Scientist: A phenylalanine sits amid charged helical residues on our target, a DUF3574 domain-containing protein from unclassified Elusimicrobiota. A 90-residue minibinder is modelled against it.

Target: MVKATFYIPKEYPNSEPIPQDIFNDIKQFLIIEFGGFTILGEATGQWRNPKTGEVAADDSIVFQVGLEKEKVAILKKFLIEMKEKLKQEEIYFELNKETEIEML

Starting binder: MSLEEAERVGERLAERLAELLRERGFDVDAFYVAGVIFISFEDTAKFYLKPPGKIKVRAVEGLSERAREVARFLAEKFAEAYEEIAREVQ

A model of the two together, with the target as the first chain:
Amino acid sequence: MVKATFYIPKEYPNSEPIPQDIFNDIKQFLIIEFGGFTILGEATGQWRNPKTGEVAADDSIVFQVGLEKEKVAILKKFLIEMKEKLKQEEIYFELNKETEIEML
Amino acid sequence: MSLEEAERVGERLAERLAELLRERGFDVDAFYVAGVIFISFEDTAKFYLKPPGKIKVRAVEGLSERAREVARFLAEKFAEAYEEIAREVQ
Repeated sequence: MVKATFYIPKEYPNSEPIPQDIFNDIKQFLIIEFGGFTILGEATGQWRNPKTGEVAADDSIVFQVGLEKEKVAILKKFLIEMKEKLKQEEIYFELNKETEIEML
Repeated sequence: MSLEEAERVGERLAERLAELLRERGFDVDAFYVAGVIFISFEDTAKFYLKPPGKIKVRAVEGLSERAREVARFLAEKFAEAYEEIAREVQ
């Protein structure tokens, strides 16, 4: 098994809150396809736009999922489609290939 | 079945189930993403379908009688509709 970490923002780019129902759909998808998930917490990022000099701040929910290597493509496809639904240009995704995950 | 065929089956199945439910007077939205069909009924109940026949239900305040009718329909028709569409795609 491998471990994936990804961030889902709490707001649309226009600062409107993303409905809880969408997060519920994400959670159910992860349970159905991978057997579960962990929320590690929230993350706040700040980024300076190099063209304007303006600083933007983002709050995200940090998800972590243990999954079979063969299912990584399924998770990526889901996140790409979710990216569009959330009106995001990108979603942060990290894959740790050297982690052994077991459920005892 | 290839991943591309499975996607086509899932997308067609979501459309087929939504059509059948709407014909019976249920106001639903349905879509398919990466192996799971998501069906919402009047913003009061959510159904998550994993082909060939797994169904999960969520409701805000418990299932209304109308939402129970939707659940019963899906329990009766989902697997059959999946098999029909899977044959058509293959």

Colleague: Every structure here, and every gain, loss or tie, is computed rather than measured. Each variant is built on and compared with the parent, the best design so far.

Scientist: On the binder's sheet, Phe31 touches target Lys85, and Val36 meets target Phe29, Ile32 and Glu33. What does F31L/V36G do?

Colleague: It is expected to be a much weaker binder, with no reliable placement. Glycine probably removes packing and loosens the strand, though Leu31 may contribute.

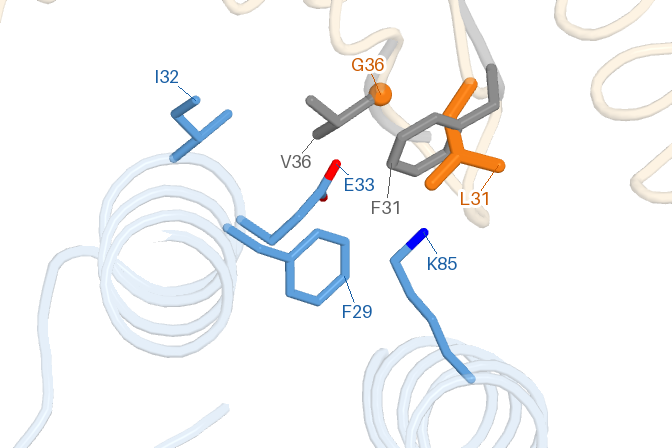
V36G/F31L overlaid on the parent's pose near target Phe29, Ile32 and Lys85, with old side chains gray, new ones orange and target residues blue. Dashes in these pictures mark polar contacts in a single prediction; the text follows the consensus of the predictions, so the two can differ.

Scientist: And F38L/R58W? In the sheet, Phe38 lies against target Asp25 and Phe29, and Arg58 against Asn24 and Gln28.

Colleague: Predicted binding is far weaker, and the docking is uncertain. Leucine may underfill the space, or tryptophan may suit the polar patch poorly.

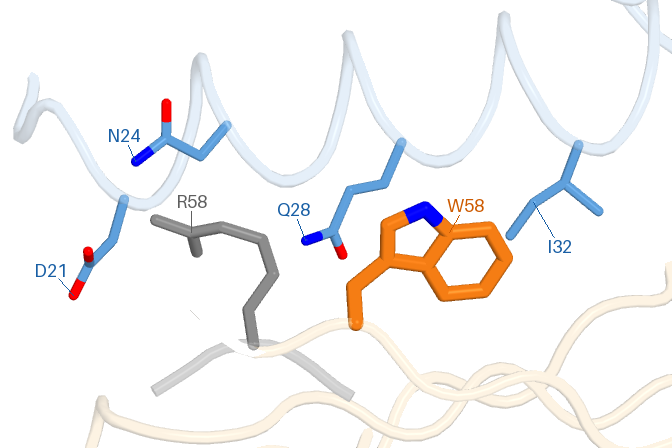
R58W beside target Asn24 and Gln28.

Scientist: What about K54L/K56Q, on strand 4? Lys54 has no steady partner, while Lys56 hydrogen-bonds to target Gln28 and touches Ile32.

Colleague: This is expected to be a stronger binder and becomes the parent. Leu54 reaches target Ile32, and Gln56 keeps both contacts. The extra hydrophobic cover plausibly helps.

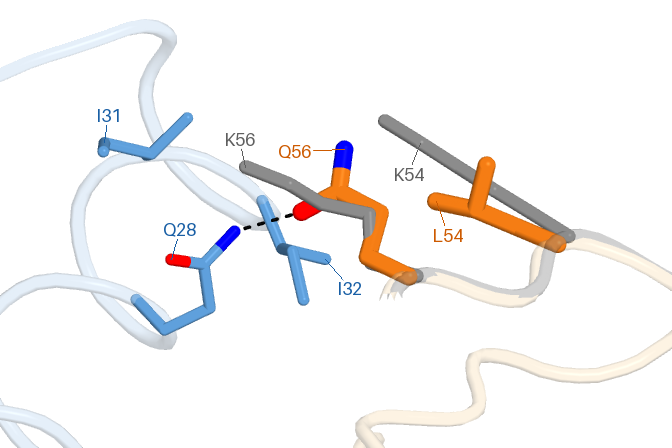
K56Q/K54L near target Gln28, Ile31 and Ile32.

Scientist: Next is L3E/F31Y/V33A/V36I. Helical Leu3 makes no lasting contact. On the target, Phe31 meets Lys85, Val33 meets Phe78 and Glu81, and Val36 meets Phe29, Ile32 and Glu33.

Colleague: A stronger binder is predicted, so all four carry forward. Tyr31 adds a hydrogen bond to target Asp25, Glu3 grazes Lys77, Ala33 keeps valine's partners, and Ile36 retains only Phe29. Binder Arg58 also gains a hydrogen bond to target Gln28. The new bonds may help, but no replacement earns sole credit.

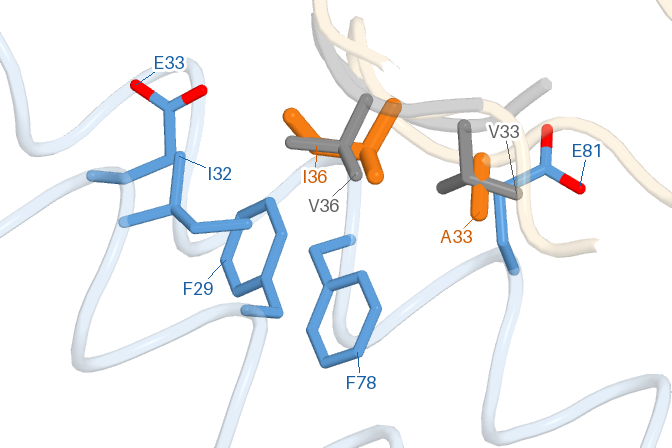
V33A/V36I facing target Phe29, Phe78 and Glu81.

Scientist: How about E7Q/A33S/F38L/R58M? Glu7, on helix 1, forms a salt bridge with target Lys77. Ala33 touches target Phe78 and Glu81, Phe38 covers Asp25, Phe29 and Phe78, and Arg58 bonds to Gln28.

Colleague: Expect a much weaker binder, lacking a dependable pose. Losing charge pairing and hydrophobic bulk together is probably too costly.

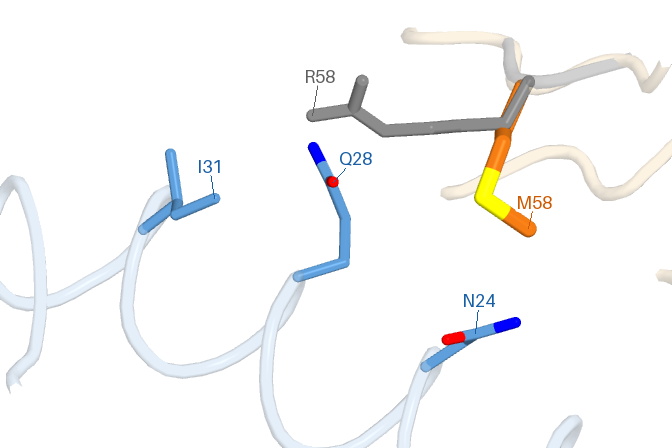
R58M overlaid on the parent's pose near target Asn24 and Gln28.

Scientist: And E7Y/L54H? Glu7 pairs with target Lys77 but sits near like-charged Glu81, and Leu54 now just brushes Ile32.

Colleague: That is expected to bind more weakly. Tyr7 hydrogen-bonds to target Glu81, while His54 finds no steady partner. The new bond apparently cannot repay the lost contacts.

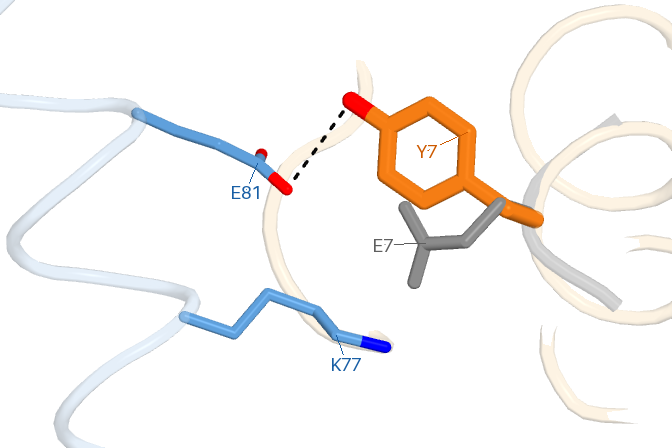
E7Y beside target Lys77 and Glu81.

Scientist: What of Y31R/I36L? Tyr31 spans target Asp25 and Lys85, and Ile36 rests on Phe29.

Colleague: The prediction is a far weaker binder. Arg31 pairs with target Asp25 but approaches positive Lys85, and Leu36 touches Phe29 and Ile32. Binder Phe38 loses target Phe29, so repulsion and disturbed packing may both matter.

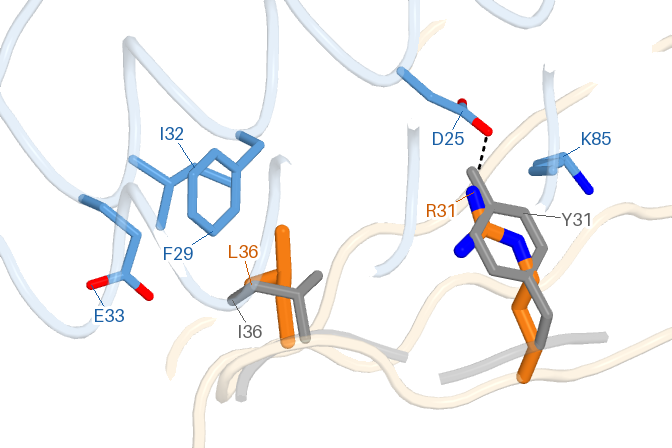
Y31R/I36L near target Asp25, Phe29 and Lys85.

Scientist: Consider E7D/K46N/Q56V. Glu7 pairs with target Lys77, Lys46 on strand 3 bridges Asp21 and Asp25, and Gln56 contacts Gln28 and Ile32.

Colleague: Much weaker binding is expected, and the binder shifts. Asp7 keeps its salt bridge, but Asn46 and Val56 only skim their partners. Leaving two target aspartates without their lysine is a likely cost.

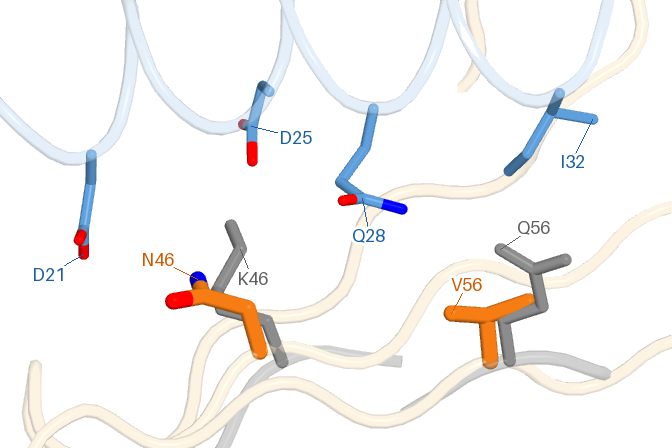
K46N/Q56V with target Asp21, Asp25, Gln28 and Ile32.

Scientist: And Y31I/A34V/I36T? Ala34, in a loop, nestles among target Phe29, Ile74, Lys77 and Phe78. Tyr31 contacts target Asp25 and Lys85, and Ile36 touches Phe29.

Colleague: It is expected to be a far weaker binder, and no convincing complex emerges. Valine may crowd the pocket, while the other replacements remove a hydrogen bond and nonpolar surface.

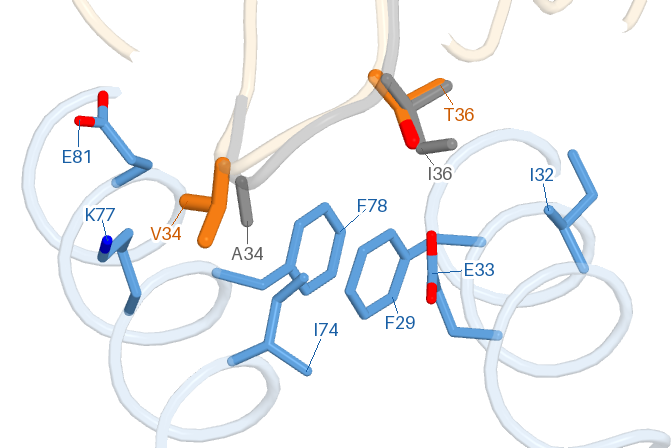
A34V/I36T overlaid on the parent's pose near target Phe29, Ile74 and Phe78.

Scientist: What happens with E7R/Y48L? Glu7 pairs with target Lys77, and Tyr48, on strand 3, hydrogen-bonds to Asp25 while lying against Gln28 and Ile32.

Colleague: Predicted binding weakens sharply, leaving the placement unresolved. Arginine could repel target Lys77, and leucine cannot supply tyrosine's hydrogen bond.

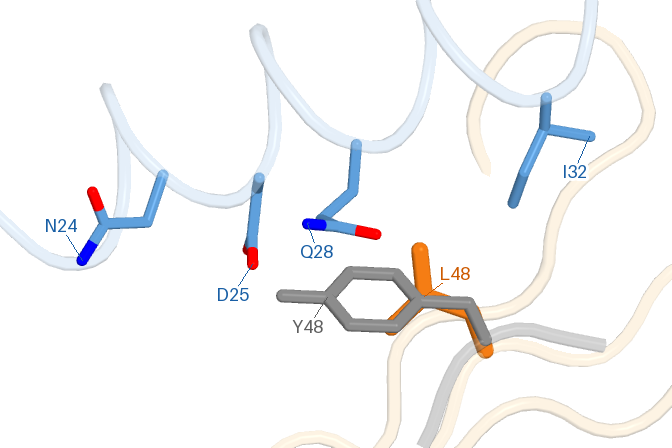
Y48L beside target Asp25, Gln28 and Ile32.

Scientist: How does E7D/E11R/E19R fare, on helix 1? Glu7 pairs with target Lys77, both Glu7 and Glu11 lie near target Glu81, and Glu19 has no regular partner.

Colleague: It is expected to be a stronger binder and takes over as parent. Binder Asp7 and Glu3 both pair with target Lys77, while neither arginine makes steady contact. Less repulsion from target Glu81 is a plausible reason.

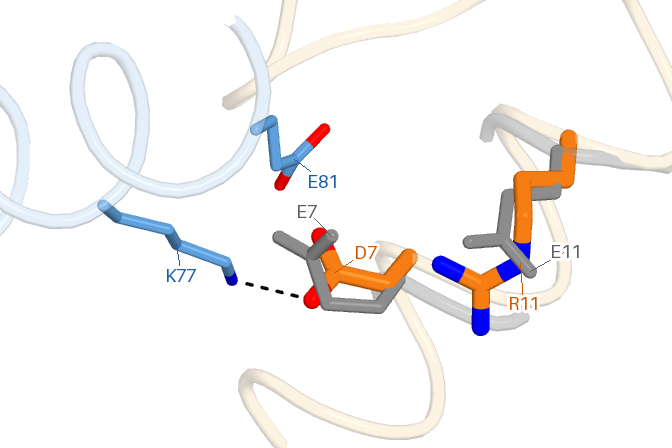
E7D/E11R near target Lys77 and Glu81.

Scientist: Then E3R/D7E/A34I/R58Q? Glu3 and Asp7 share target Lys77, Ala34 occupies the pocket by Phe29 and Phe78, and Arg58 bonds to Gln28.

Colleague: A much weaker binder is expected, with no trustworthy pose. Isoleucine may overfill the pocket, and Arg3 may repel target Lys77.

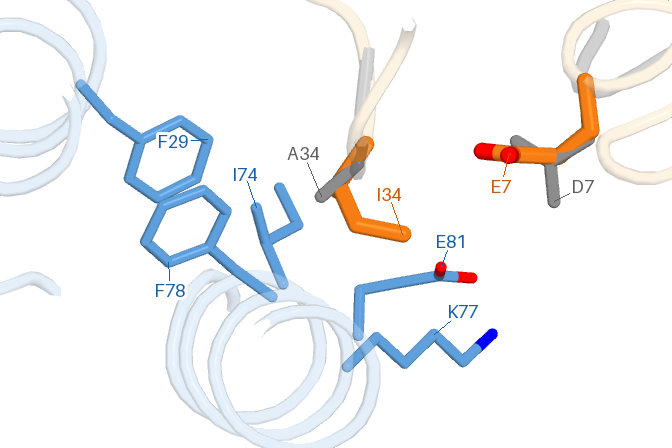
A34I/D7E near target Phe29, Lys77 and Phe78.

Scientist: And K46N/R58M? Lys46 bridges target Asp21 and Asp25, and Arg58 bonds to Gln28.

Colleague: Binding is predicted to be far weaker. Asn46 grazes target Asp21, Met58 rests on Asn24, and binder Gln56 loses its hydrogen bond. Binder Asp43 also nears target Asp21, probably adding repulsion where salt bridges have vanished.

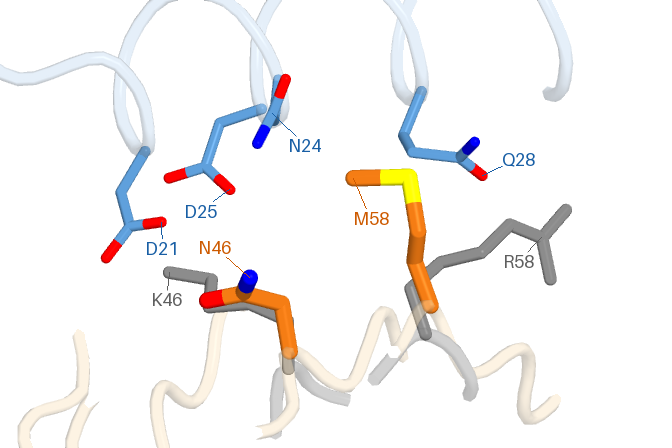
K46N/R58M with target Asp21, Asn24, Asp25 and Gln28.

Scientist: What about D27N/Q56V? Loop residue Asp27 has no stable contact, and Gln56 bonds to target Gln28 and touches Ile32.

Colleague: Expected binding is about the same, so the parent stays. Val56 keeps target Ile32 without the hydrogen bond, and Asn27 remains unengaged. That bond looks dispensable, which points to K46N as the main problem in E7D/K46N/Q56V.

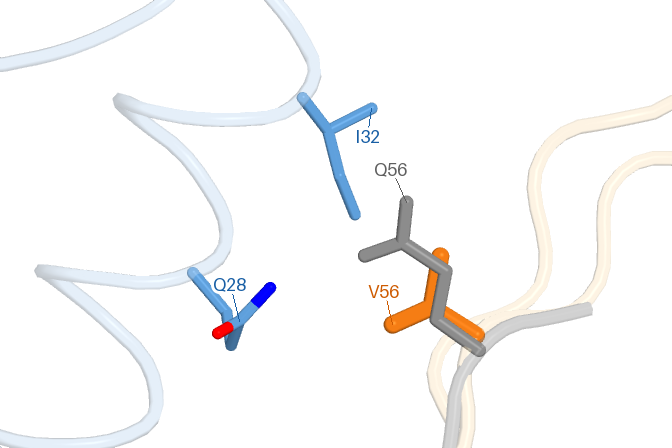
Q56V beside target Gln28 and Ile32.

Scientist: And R8E/R58M? Helical Arg8 lacks a steady partner, while Arg58 lies against target Gln28 and bonds to it.

Colleague: This one is expected to be a weaker binder. Met58 touches target Gln28 without bonding, and Glu8 stays unengaged. The lost bond or the more negative charge could be responsible.

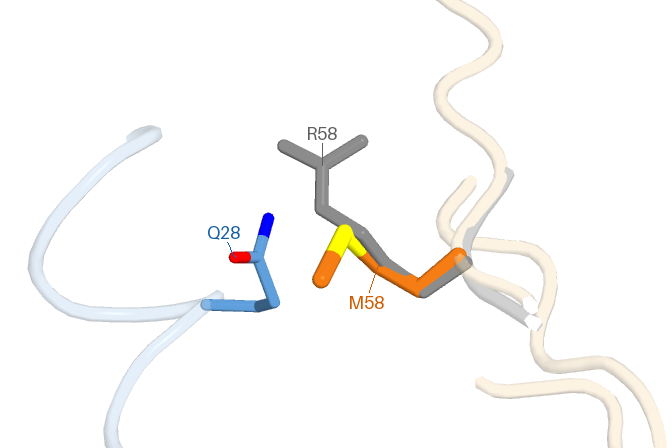
R58M beside target Gln28.

Scientist: What does Y31F/A34H do? Tyr31 contacts target Asp25 and Lys85, and Ala34 sits among Phe29, Ile74, Lys77 and Phe78.

Colleague: Modelled binding is much weaker, without a settled arrangement. Histidine is probably too large there, and phenylalanine lacks the hydroxyl for target Asp25.

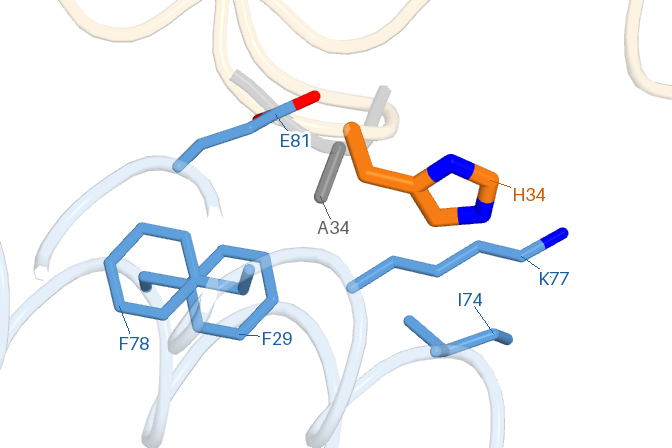
A34H among target Phe29, Ile74, Lys77 and Phe78.

Scientist: How about E3H/K46S/L54H/R58A? On the target, Glu3 pairs with Lys77 and Lys46 with Asp21 and Asp25, while Leu54 brushes Ile32 and Arg58 bonds to Gln28.

Colleague: Expect a far weaker binder that cannot be placed reliably, presumably because several polar anchors disappear together.

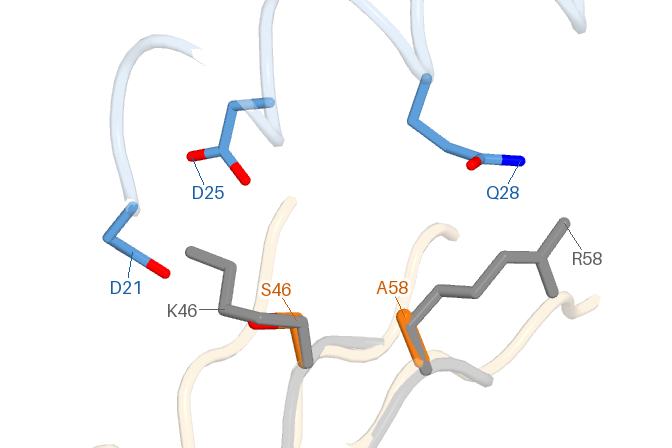
K46S/R58A overlaid on the parent's pose near target Asp21, Asp25 and Gln28.

Scientist: And Y31H/A34V/K50R? Tyr31 contacts target Asp25 and Lys85, Ala34 fills its pocket, and Lys50, on strand 3, pairs with target Glu33.

Colleague: It is expected to be a much weaker binder. Arg50 keeps the salt bridge and adds target Ile32, but His31 loses Asp25 and Val34 loses Ile74. Binder Ala33 and Phe38 also shed contacts, as though valine props the surfaces apart.

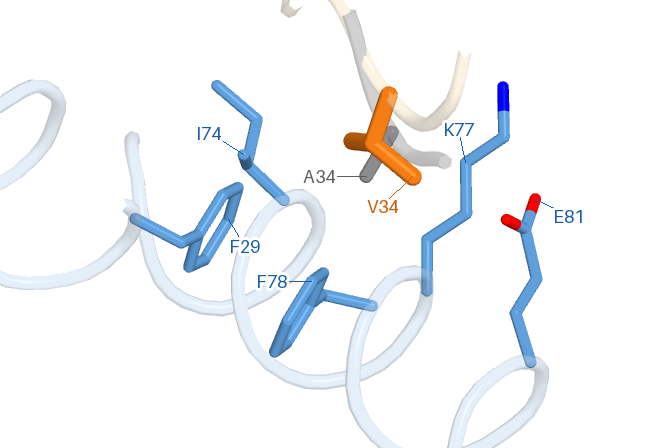
A34V among target Phe29, Ile74, Lys77 and Phe78.

Scientist: Which design comes out best?

Colleague: The one combining K54L/K56Q, L3E/F31Y/V33A/V36I and E7D/E11R/E19R. Its interface is confidently modelled, and it is expected to be a much stronger binder than the start.

Final binder: MSEEEADRVGRRLAERLARLLRERGFDVDAYYAAGIIFISFEDTAKFYLKPPGLIQVRAVEGLSERAREVARFLAEKFAEAYEEIAREVQ

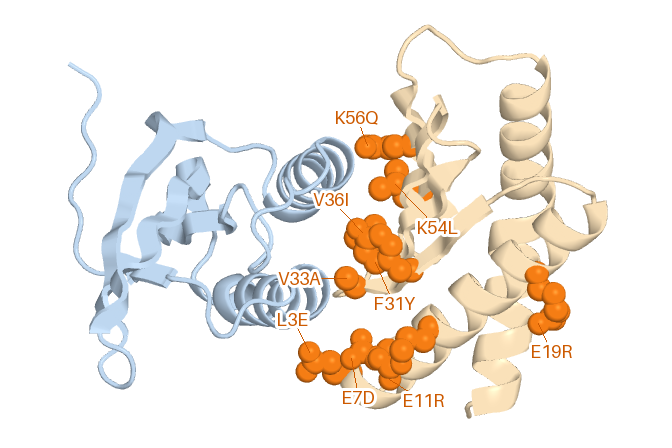
The final complex, with the target pale blue, the binder pale orange and side chains that differ from the start as orange spheres.

Scientist: So what does this target want?

Colleague: The predictions favor a snug nonpolar fit around target Phe29 and Phe78, from small binder Ala33 and Ala34 beside larger Ile36 and Phe38. Around that, they favor binder Tyr31 and Tyr48 hydrogen-bonding to target Asp25, Lys46 bridging target Asp21 and Asp25, and Arg58 bonding to target Gln28. Acids at binder positions 3 and 7 complement target Lys77, and binder Lys50 complements target Glu33. Binder position 56 appears to accept glutamine or valine.

The replacements come in groups, so individual roles remain inferences. Still, the predictions argue against enlarging binder Ala34, shrinking positions 36 or 38, giving up either tyrosine, neutralizing Lys46 or Arg58, or placing like charges beside target Lys77, Glu81 or Lys85.